# Mutants of a minibinder against an amidohydrolase-related protein

The target is an amidohydrolase-related domain-containing protein from Candidatus Rokubacteria bacterium.

Target sequence: MAAAGGHHVGLATVPLQSPAHAVEELSFAVRSLGLRGAMIDPNAMGRPLGDSAFDPFWKAAADLAAPIVLHPFLLEAVERFGRHYLHNLVGYPFETTLAAGSLILGGTLDRFPSLDVVLVHGGGFLPYHVGRFDRGHTTRPEARSDGASLPSTYLRRFHYDTLVQFTPALAYLVGVAGADRVLLGSDHPFWLGDPEPLRIVREAGLSKTAEAAILGGNAARLFHVKS

Starting binder sequence: SKRERLRELYIKLARLVKEGASDEELDKVLDEIAEVLGEVYGIEIERYSKNPEFMIVKSKKNPFLILIYKDGTLKVWFGPELIEKIRVD

Co-folded model of the target and the binder:
Amino acid sequence: MAAAGGHHVGLATVPLQSPAHAVEELSFAVRSLGLRGAMIDPNAMGRPLGDSAFDPFWKAAADLAAPIVLHPFLLEAVERFGRHYLHNLVGYPFETTLAAGSLILGGTLDRFPSLDVVLVHGGGFLPYHVGRFDRGHTTRPEARSDGASLPSTYLRRFHYDTLVQFTPALAYLVGVAGADRVLLGSDHPFWLGDPEPLRIVREAGLSKTAEAAILGGNAARLFHVKS
Amino acid sequence: SKRERLRELYIKLARLVKEGASDEELDKVLDEIAEVLGEVYGIEIERYSKNPEFMIVKSKKNPFLILIYKDGTLKVWFGPELIEKIRVD
């Protein structure tokens, strides 16, 4: 369960390792249980989410107007992450970045133009390094995007939470993604409900309109929550 | 057999979720399930989470999912396969 602007939003989970079953479970959750979207791992069985095998799921999510939250979950820590909490501090943003990059480069966002995907931890490293994706697309055949446009043009297609923990980073994120794409987030215990992150939003130097949208308005709109 | 015990534990879990059992009762059954999964399949359950409509049990290392609905339906996936489907009254 997640909270959005003082509201609790129920998010499904689905067996994404089996796309056909994931479609069925998402449909049941949204239509029968009234859940407002789903939270999924940033990969399934090590497969990147931009793999066309997942297209039936992305189609179902788009058709249902059900936003999908990518919640990073490092299944197996690389040994170099074993100290200083680096599996969380580096590994989780890494998984988010990999998944988002896969959706961009795999063409998923073009195939499903109404799809809403939420990237936690401010989109990981993607907003900062998206130019690297453009360079790869331009110069390396193996990095070529299946999408219609340069990777950087897709930054505004995602939604992002505020869990970057550093005011200049949040200001940058709002500047490149748009204030309408940024949602108040919380690490513990549930997404969107923890008021502790409010300070970073208030200190980011945003217009009052942008601040109000980030603190609650955007999430309420995205998850269809009534006030 | 251990596989028969596991199915019995799945049935018990589904009933407890349907009945709205306490977290303590759920944890006890989940510990028993975790023991069998570890012994038979080498699967390590990481944790569970609940909301009013369902309960989820996942593995950290394996593509393993148990989804338990409040209507008494329990499903288990391992990789792409649905390996268990139970409905309790």
């Amino acid at each position: 369960m997640a909270a959005a602007g003082g509201h609790h939003v129920g998010l499904a989970t689905v067996p994404l390792q089996s796309p056909a079953h994931a479609v069925e479970e998402l449909s049941f959750a949204v239509r029968s249980l009234g859940l407002r979207g789903a939270m999924i791992d940033p990969n399934a069985m090590g497969r990147p989410l931009g793999d066309s095998a997942f297209d039936p799921f992305w189609k179902a999510a788009a058709d249902l107007a059900a936003p999908i939250v990518l919640h990073p979950f490092l299944l197996e820590a690389v040994e170099r992450f074993g100290r200083h909490y680096l599996h969380n501090l580096v590994g989780y943003p890494f998984e988010t970045t990999l998944a988002a990059g896969s959706l961009i480069l795999g063409g998923t966002l073009d195939r499903f133009p109404s799809l809403d995907v939420v990237l936690v931890h401010g989109g990981g490293f993607l907003p900062y390094h998206v130019g690297r994706f453009d360079r790869g697309h331009t110069t390396r055949p193996e990095a070529r995007s299946d999408g219609a446009s340069l990777p950087s043009t897709y930054l505004r297609r995602f939604h992002y939470d505020t869990l970057v923990q550093f005011t200049p980073a949040l200001a940058y994120l709002v500047g490149v993604a748009g204030a309408d794409r940024v949602l108040l987030g919380s690490d513990h215990p549930f997404w969107l409900g923890d008021p502790e992150p409010l300070r970073i939003v208030r200190e980011a130097g945003l217009s009052k309109t942008a601040e109000a949208a980030i603190l609650g308005g955007n999430a309420a709109r995205l998850f269809h929550v009534k006030s | 057999s251990k596989r028969e015990r596991l199915r019995e534990l799945y049935i018990k879990l589904a009933r407890l979720v349907k009945e709205g059992a306490s977290d303590e009762e759920l944890d006890k059954v989940l510990d028993e399930i975790a023991e069998v999964l570890g012994e038979v399949y080498g699967i390590e359950i990481e944790r569970y989470s609940k909301n009013p409509e369902f309960m989820i049990v996942k593995s950290k290392k394996n593509p393993f999912l148990i989804l338990i609905y409040k209507d008494g339906t329990l499903k288990v996936w391992f990789g792409p396969e649905l390996i268990e489907k139970i409905r309790v009254d």

All structures and binding outcomes here are computational predictions, and none comes from an experiment.

## 1. Lys61→Arg and Gly79→Thr

Consider Lys61→Arg and Gly79→Thr in the binder's loops, where Lys61 grazes target Leu75 and Gly79 grazes target Gln17 and Met45. Relative to the starting design, predicted affinity is lowered. The mutant has no reliable pose. Threonine may crowd a loop suited to glycine, but either mutation could be responsible.

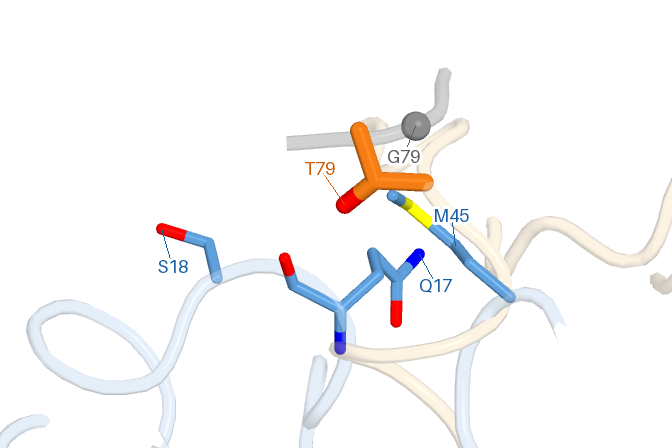
Gly79→Thr, overlaid on the earlier pose near target Gln17, Ser18 and Met45, with the old side chain gray, the new one orange and target residues blue. The close-ups each come from a single predicted structure, whose polar contacts are dashed; some don't hold up in repeat predictions, and the text doesn't count them.

## 2. Asn51→Glu

Asn51, in the binder's first strand, only brushes target Leu11. Asn51→Glu likely makes the binder much tighter than the starting design, by prediction. Glu51 lies against target Met1 and hydrogen-bonds to its backbone, while binder Leu65 gains contact with target Thr13. The longer side chain probably reaches a partner that asparagine cannot. This mutant becomes the best design so far.

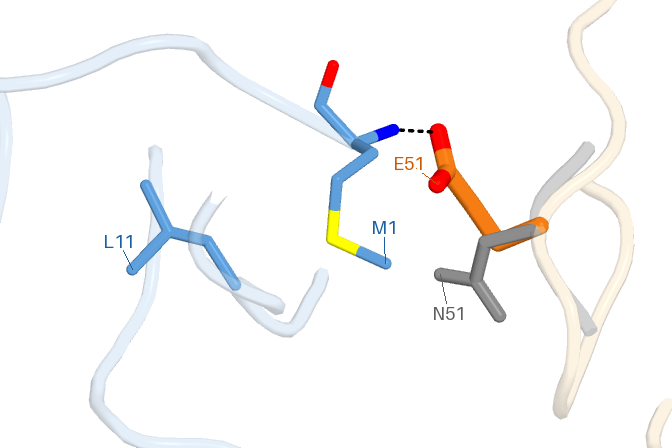
Asn51→Glu with target Met1 and Leu11.

## 3. Leu65→Lys

Leu65, in the binder's third strand, rests on target Thr13 and Pro15. With Leu65→Lys in place, the target is predicted to be engaged far worse than by the best design so far. No dependable pose emerges. Lysine probably pays a penalty for burying its charge against the nonpolar proline ring, and leucine stays.

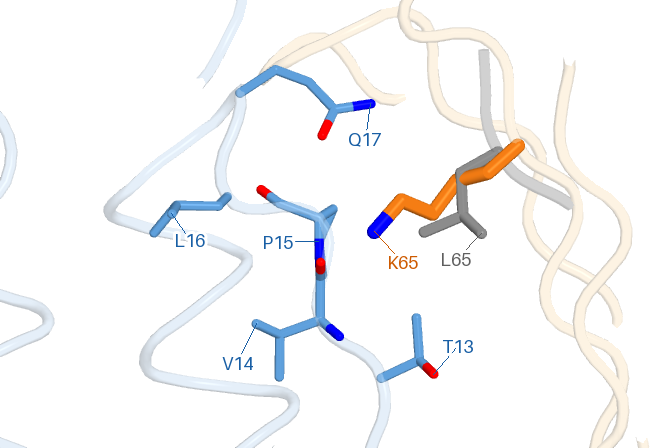
Leu65→Lys, overlaid on the earlier pose beside target residues Thr13 to Gln17.

## 4. Gly79→Asn

Consider Gly79→Asn alone, at the loop position that skims target Gln17 and Met45. Computed affinity falls far below that of the best design so far, and the complex cannot be placed with confidence. As both mutants that replace Gly79 fare poorly, this loop may need glycine's small size or backbone freedom.

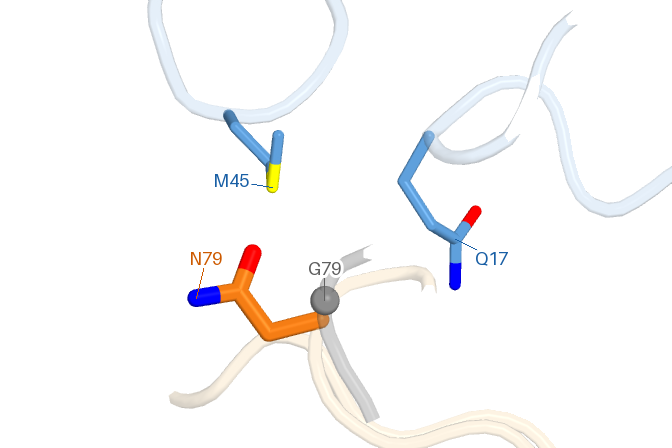
Gly79→Asn, overlaid on the earlier pose near target Gln17 and Met45.

## 5. Glu53→Thr

The binder's loop residue Glu53 lies against target Leu33 and Leu35. Glu53→Thr is predicted to make a much looser binder than the best design so far. The pose shifts, leaving Thr53 in only faint contact with target Thr13. Binder Phe54 loses target Ala12 and Leu35, and binder Ile56 loses Thr13, although binder Pro63 and Leu67 gain contacts. Short, branched threonine probably cannot cover the leucines as glutamate's methylene groups do.

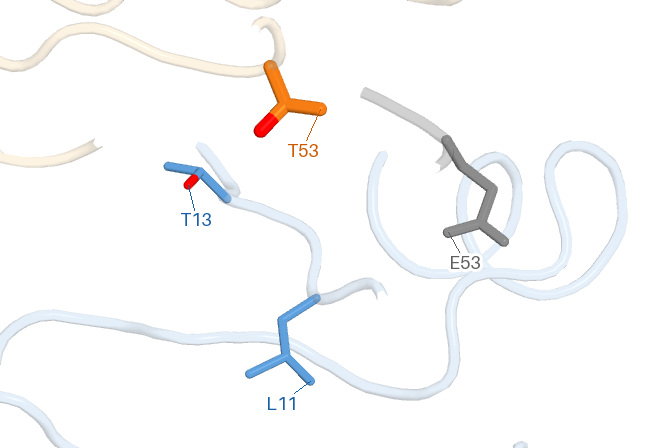
Glu53→Thr near target Leu11 and Thr13, with the old binder overlaid on the new pose.

## 6. Pro63→Gly

Pro63, in the binder's third strand, sits against target Met45. With Pro63→Gly in place, the target is modelled as better engaged than by the best design so far. The backbones of binder Gly63 and Gly79 now hydrogen-bond to target Gln17, and binder Lys60 forms a salt bridge with target Asp41. Removing the proline ring frees a backbone NH and adds flexibility, which may let this region settle against the target. The mutation is carried forward.

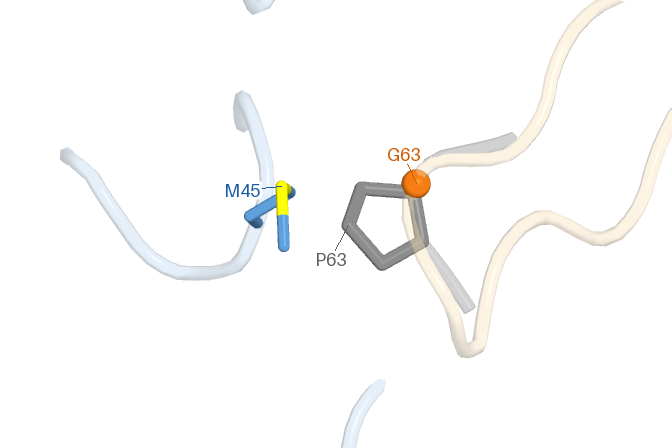
Pro63→Gly beside target Met45.

## 7. Ile56→Ser and Leu65→Ile

Consider Ile56→Ser and Leu65→Ile, in the binder's second and third strands, where Ile56 contacts target Thr13 and Leu65 contacts target Pro15. Relative to the best design so far, predicted affinity is raised. Each new residue keeps the same partner. Binder Phe54 gains contact with Thr13, while binder Tyr69 stops packing against target Glu25 but keeps its hydrogen bond. Serine may leave more room for Thr13, and isoleucine is nonpolar and suits a strand, but their contributions cannot be separated. Both are retained.

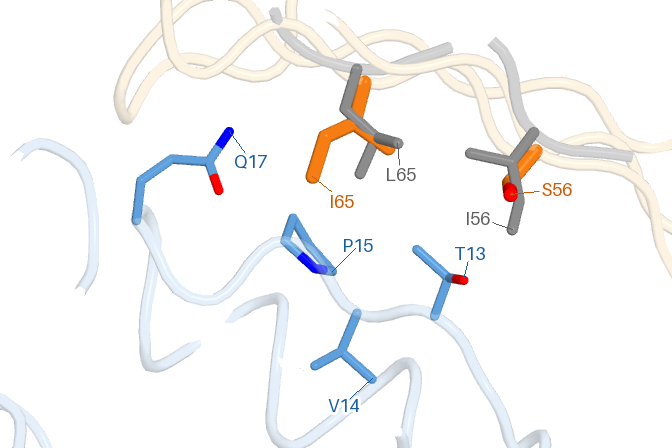
Leu65→Ile and Ile56→Ser with target Thr13, Val14, Pro15 and Gln17.

## 8. Glu19→Ser

Glu19, in the binder's first helix, has no persistent contact with the target. Glu19→Ser is expected to leave the binder neither tighter nor looser than the best design so far. Ser19 makes no lasting contact either, so the position probably matters little to the interface. The mutation is not kept.

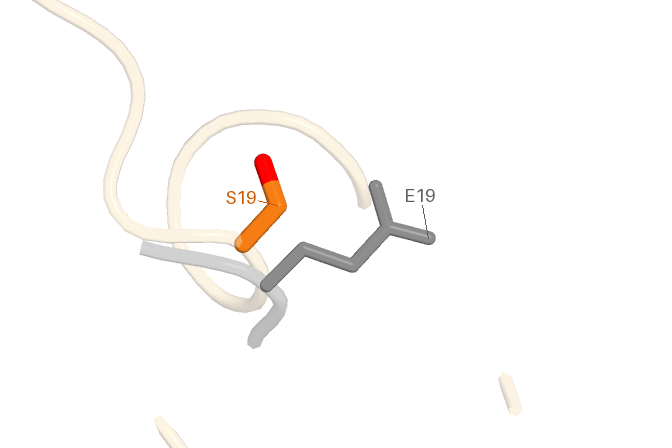
Glu19→Ser, with no target residue near enough to be drawn.

## 9. Glu53→Met

Binder Glu53 still covers target Leu33 and Leu35. With Glu53→Met in place, the target is predicted to be engaged about as well as by the best design so far. Met53 holds only Leu33. Binder Asn62 gains hydrogen bonds to the backbone of target Asn43 and Met45, while binder Gly63 loses its bond to target Gln17 and binder Lys60 leaves target Phe73. Taken with the threonine mutant, this suggests that length matters more than charge at position 53. Glutamate stays.

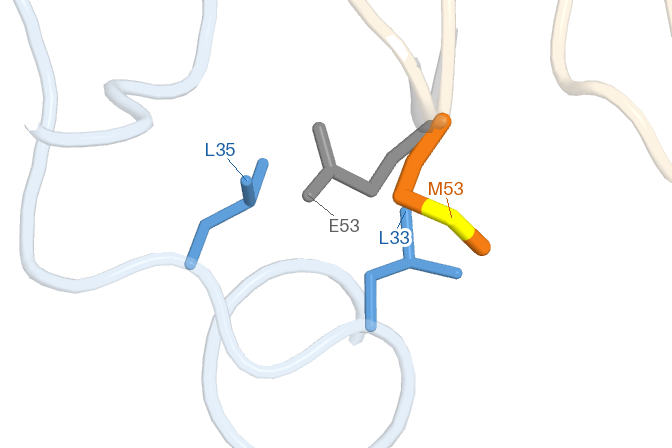
Glu53→Met with target Leu33 and Leu35.

## 10. Ser56→Met and Asn62→Gly

Consider Ser56→Met and Asn62→Gly, where binder Ser56 abuts target Thr13 and the binder's loop residue Asn62 lightly touches target Met45. Predicted affinity drops sharply relative to the best design so far, and no trustworthy pose results. Methionine may be too long for a site that accepts serine and isoleucine, or glycine may loosen the loop. Neither mutation is tested alone.

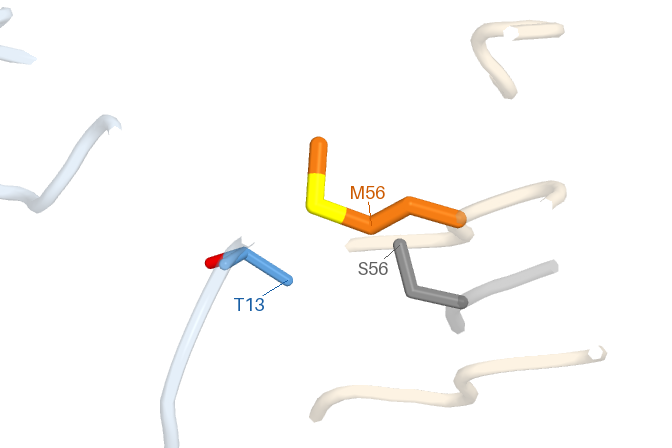
Ser56→Met beside target Thr13.

## 11. Gly63→Met and Trp77→Met

Binder Gly63 hydrogen-bonds through its backbone to target Gln17. Trp77, in the binder's fourth strand, lies across target Pro15, His21 and Glu25 and hydrogen-bonds to His21. Together, Gly63→Met and Trp77→Met are predicted to make a far looser binder than the best design so far. The binder moves, bringing Met63 onto target Thr13 and Met77 onto target Phe73, and the salt bridge from binder Lys58 to target Asp41 breaks. Losing the broad indole ring and its NH is a plausible cause, but so is added bulk at position 63.

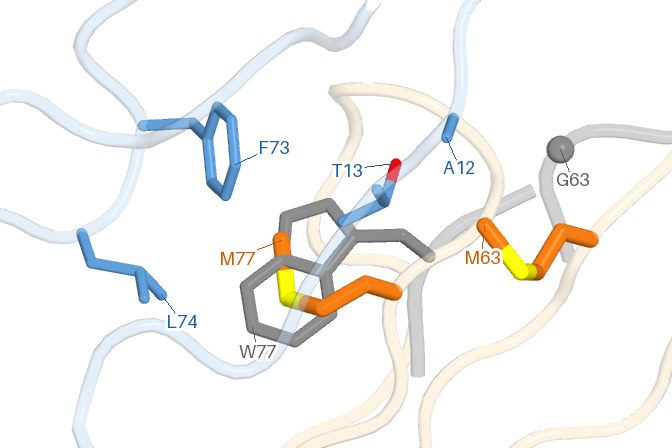
Trp77→Met and Gly63→Met near target Ala12, Thr13, Phe73 and Leu74, with the old binder overlaid on the new pose.

## 12. Lys58→Glu and Leu82→Phe

Lys58, in the binder's second strand, pairs with target Asp41, and Leu82, in its fifth, just reaches target His21. With Lys58→Glu and Leu82→Phe in place, modelled engagement is about equal to that of the best design so far. Glu58 puts a like charge near Asp41, while Phe82 rests on His21. The aromatic contact may offset the repulsion, or both effects may be small. Neither mutation is adopted.

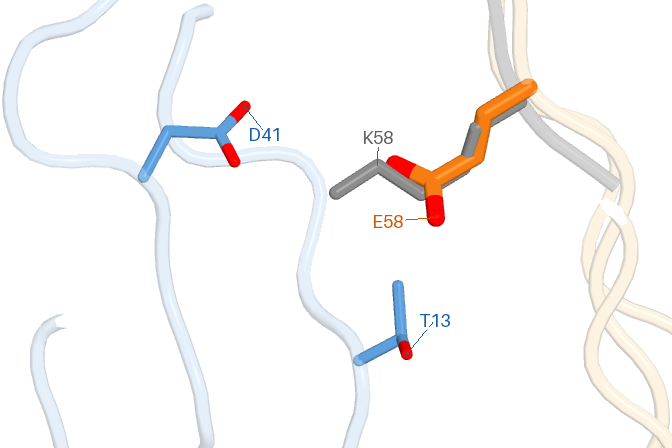
Lys58→Glu with target Thr13 and Asp41.

## 13. Tyr69→Lys

Consider Tyr69→Lys in the binder's third strand, where tyrosine hydrogen-bonds to target Glu25 and leans on target Phe28 and Leu33. Relative to the best design so far, computed affinity is lowered. Lys69 forms a salt bridge with Glu25 and still meets Phe28, but loses Leu33. The ion pair apparently does not make up for the ring's wider nonpolar coverage.

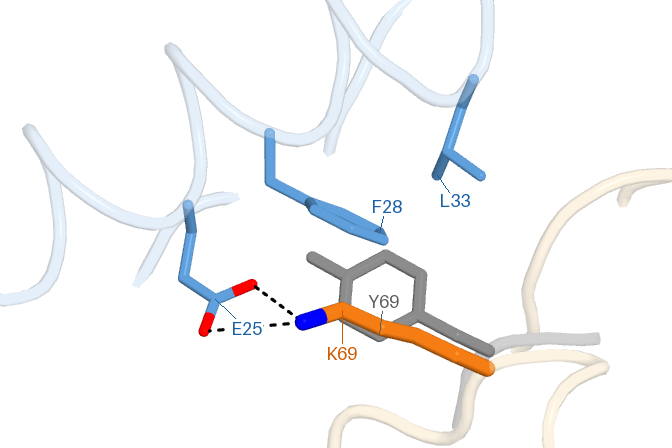
Tyr69→Lys with target Glu25, Phe28 and Leu33.

## 14. Leu82→Lys

Binder Leu82 makes only marginal contact with target His21. Leu82→Lys is predicted to make the binder much looser than the best design so far, with no reliable pose. So slight a contact does not explain the loss. Since phenylalanine is tolerated in the mutant that also carries Glu58, the position may need a nonpolar side chain, perhaps for the binder's own fold.

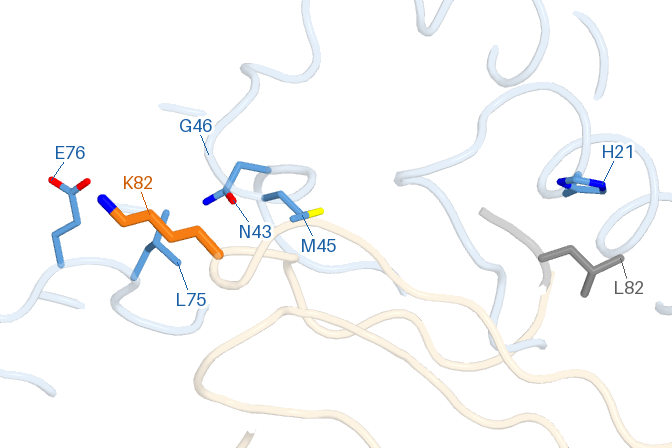
Leu82→Lys, overlaid on the earlier pose near target His21, Asn43, Met45 and Leu75.

## 15. Leu67→Glu

Leu67, in the binder's third strand, contacts target Thr13 and Glu25. With Leu67→Glu in place, the target is expected to be engaged far worse than by the best design so far. The mutant finds no convincing pose. Glutamate probably both spoils a nonpolar contact and repels Glu25.

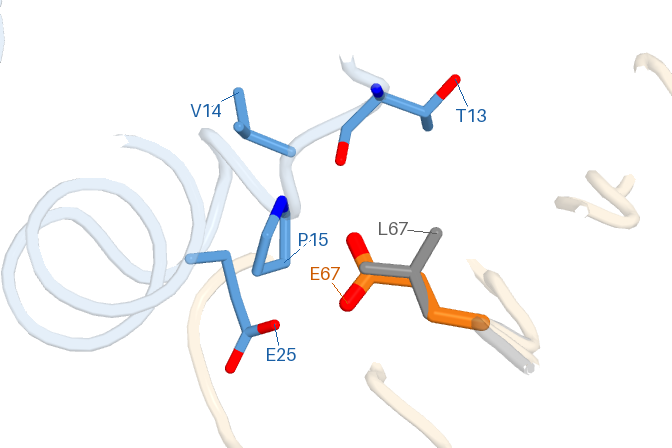
Leu67→Glu, overlaid on the earlier pose near target Thr13, Val14, Pro15 and Glu25.

## 16. Tyr69→Phe

Consider Tyr69→Phe, which removes the hydroxyl from a binder residue that hydrogen-bonds to target Glu25 and contacts target Phe28 and Leu33. Predicted affinity is greatly lowered relative to the best design so far. Phe69 keeps both nonpolar partners, but the hydrogen bond is gone and the pose shifts. The milder loss with lysine, which still pairs with Glu25, suggests that this polar link helps position the binder.

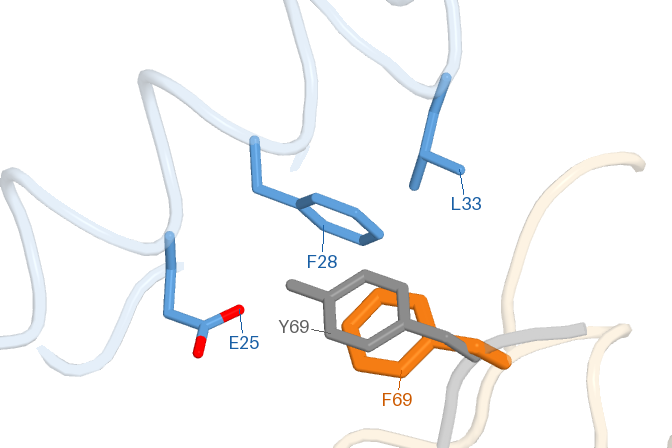
Tyr69→Phe with target Glu25, Phe28 and Leu33.

## The best design and what the target favors

The best design overall is mutant 7, which carries Asn51→Glu, Ile56→Ser, Pro63→Gly and Leu65→Ile. It has a confidently modelled interface and is predicted to bind far better than the starting design.

Final binder sequence: SKRERLRELYIKLARLVKEGASDEELDKVLDEIAEVLGEVYGIEIERYSKEPEFMSVKSKKNGFIILIYKDGTLKVWFGPELIEKIRVD

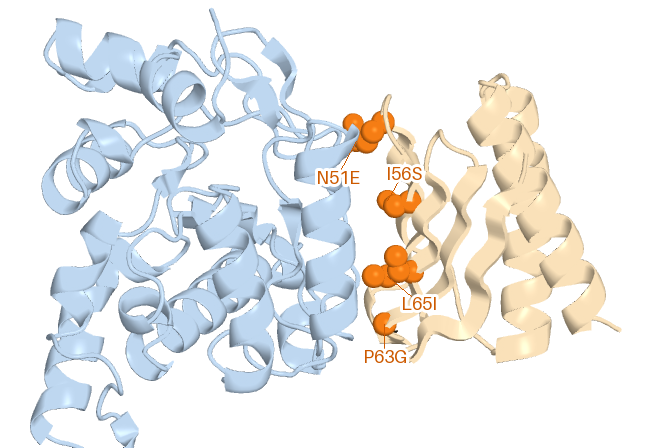
The final complex, with the target pale blue, the binder pale orange and side chains that differ from the start as orange spheres.

Along the target loop from Leu11 to Pro15, the predictions favor nonpolar contacts from binder Phe54, Ile65 and Leu67, with Ser56 beside them in combination with Ile65. Against the target's helical His21, Glu25, Phe28 and Leu33, they favor rings that also hydrogen-bond: Tyr69 and, less certainly, Trp77. Binder Lys75 adds a salt bridge to Glu25, though its importance is untested.

At the edges, the predictions favor glutamate at binder position 51 to reach target Met1, a long side chain at 53 over target Leu33, and glycines at 63 and 79, whose backbones bond to target Gln17. They disfavor lysine at 65 or 82, glutamate at 67, threonine at 53, added bulk at 79, and loss of either the ring or the hydroxyl of Tyr69.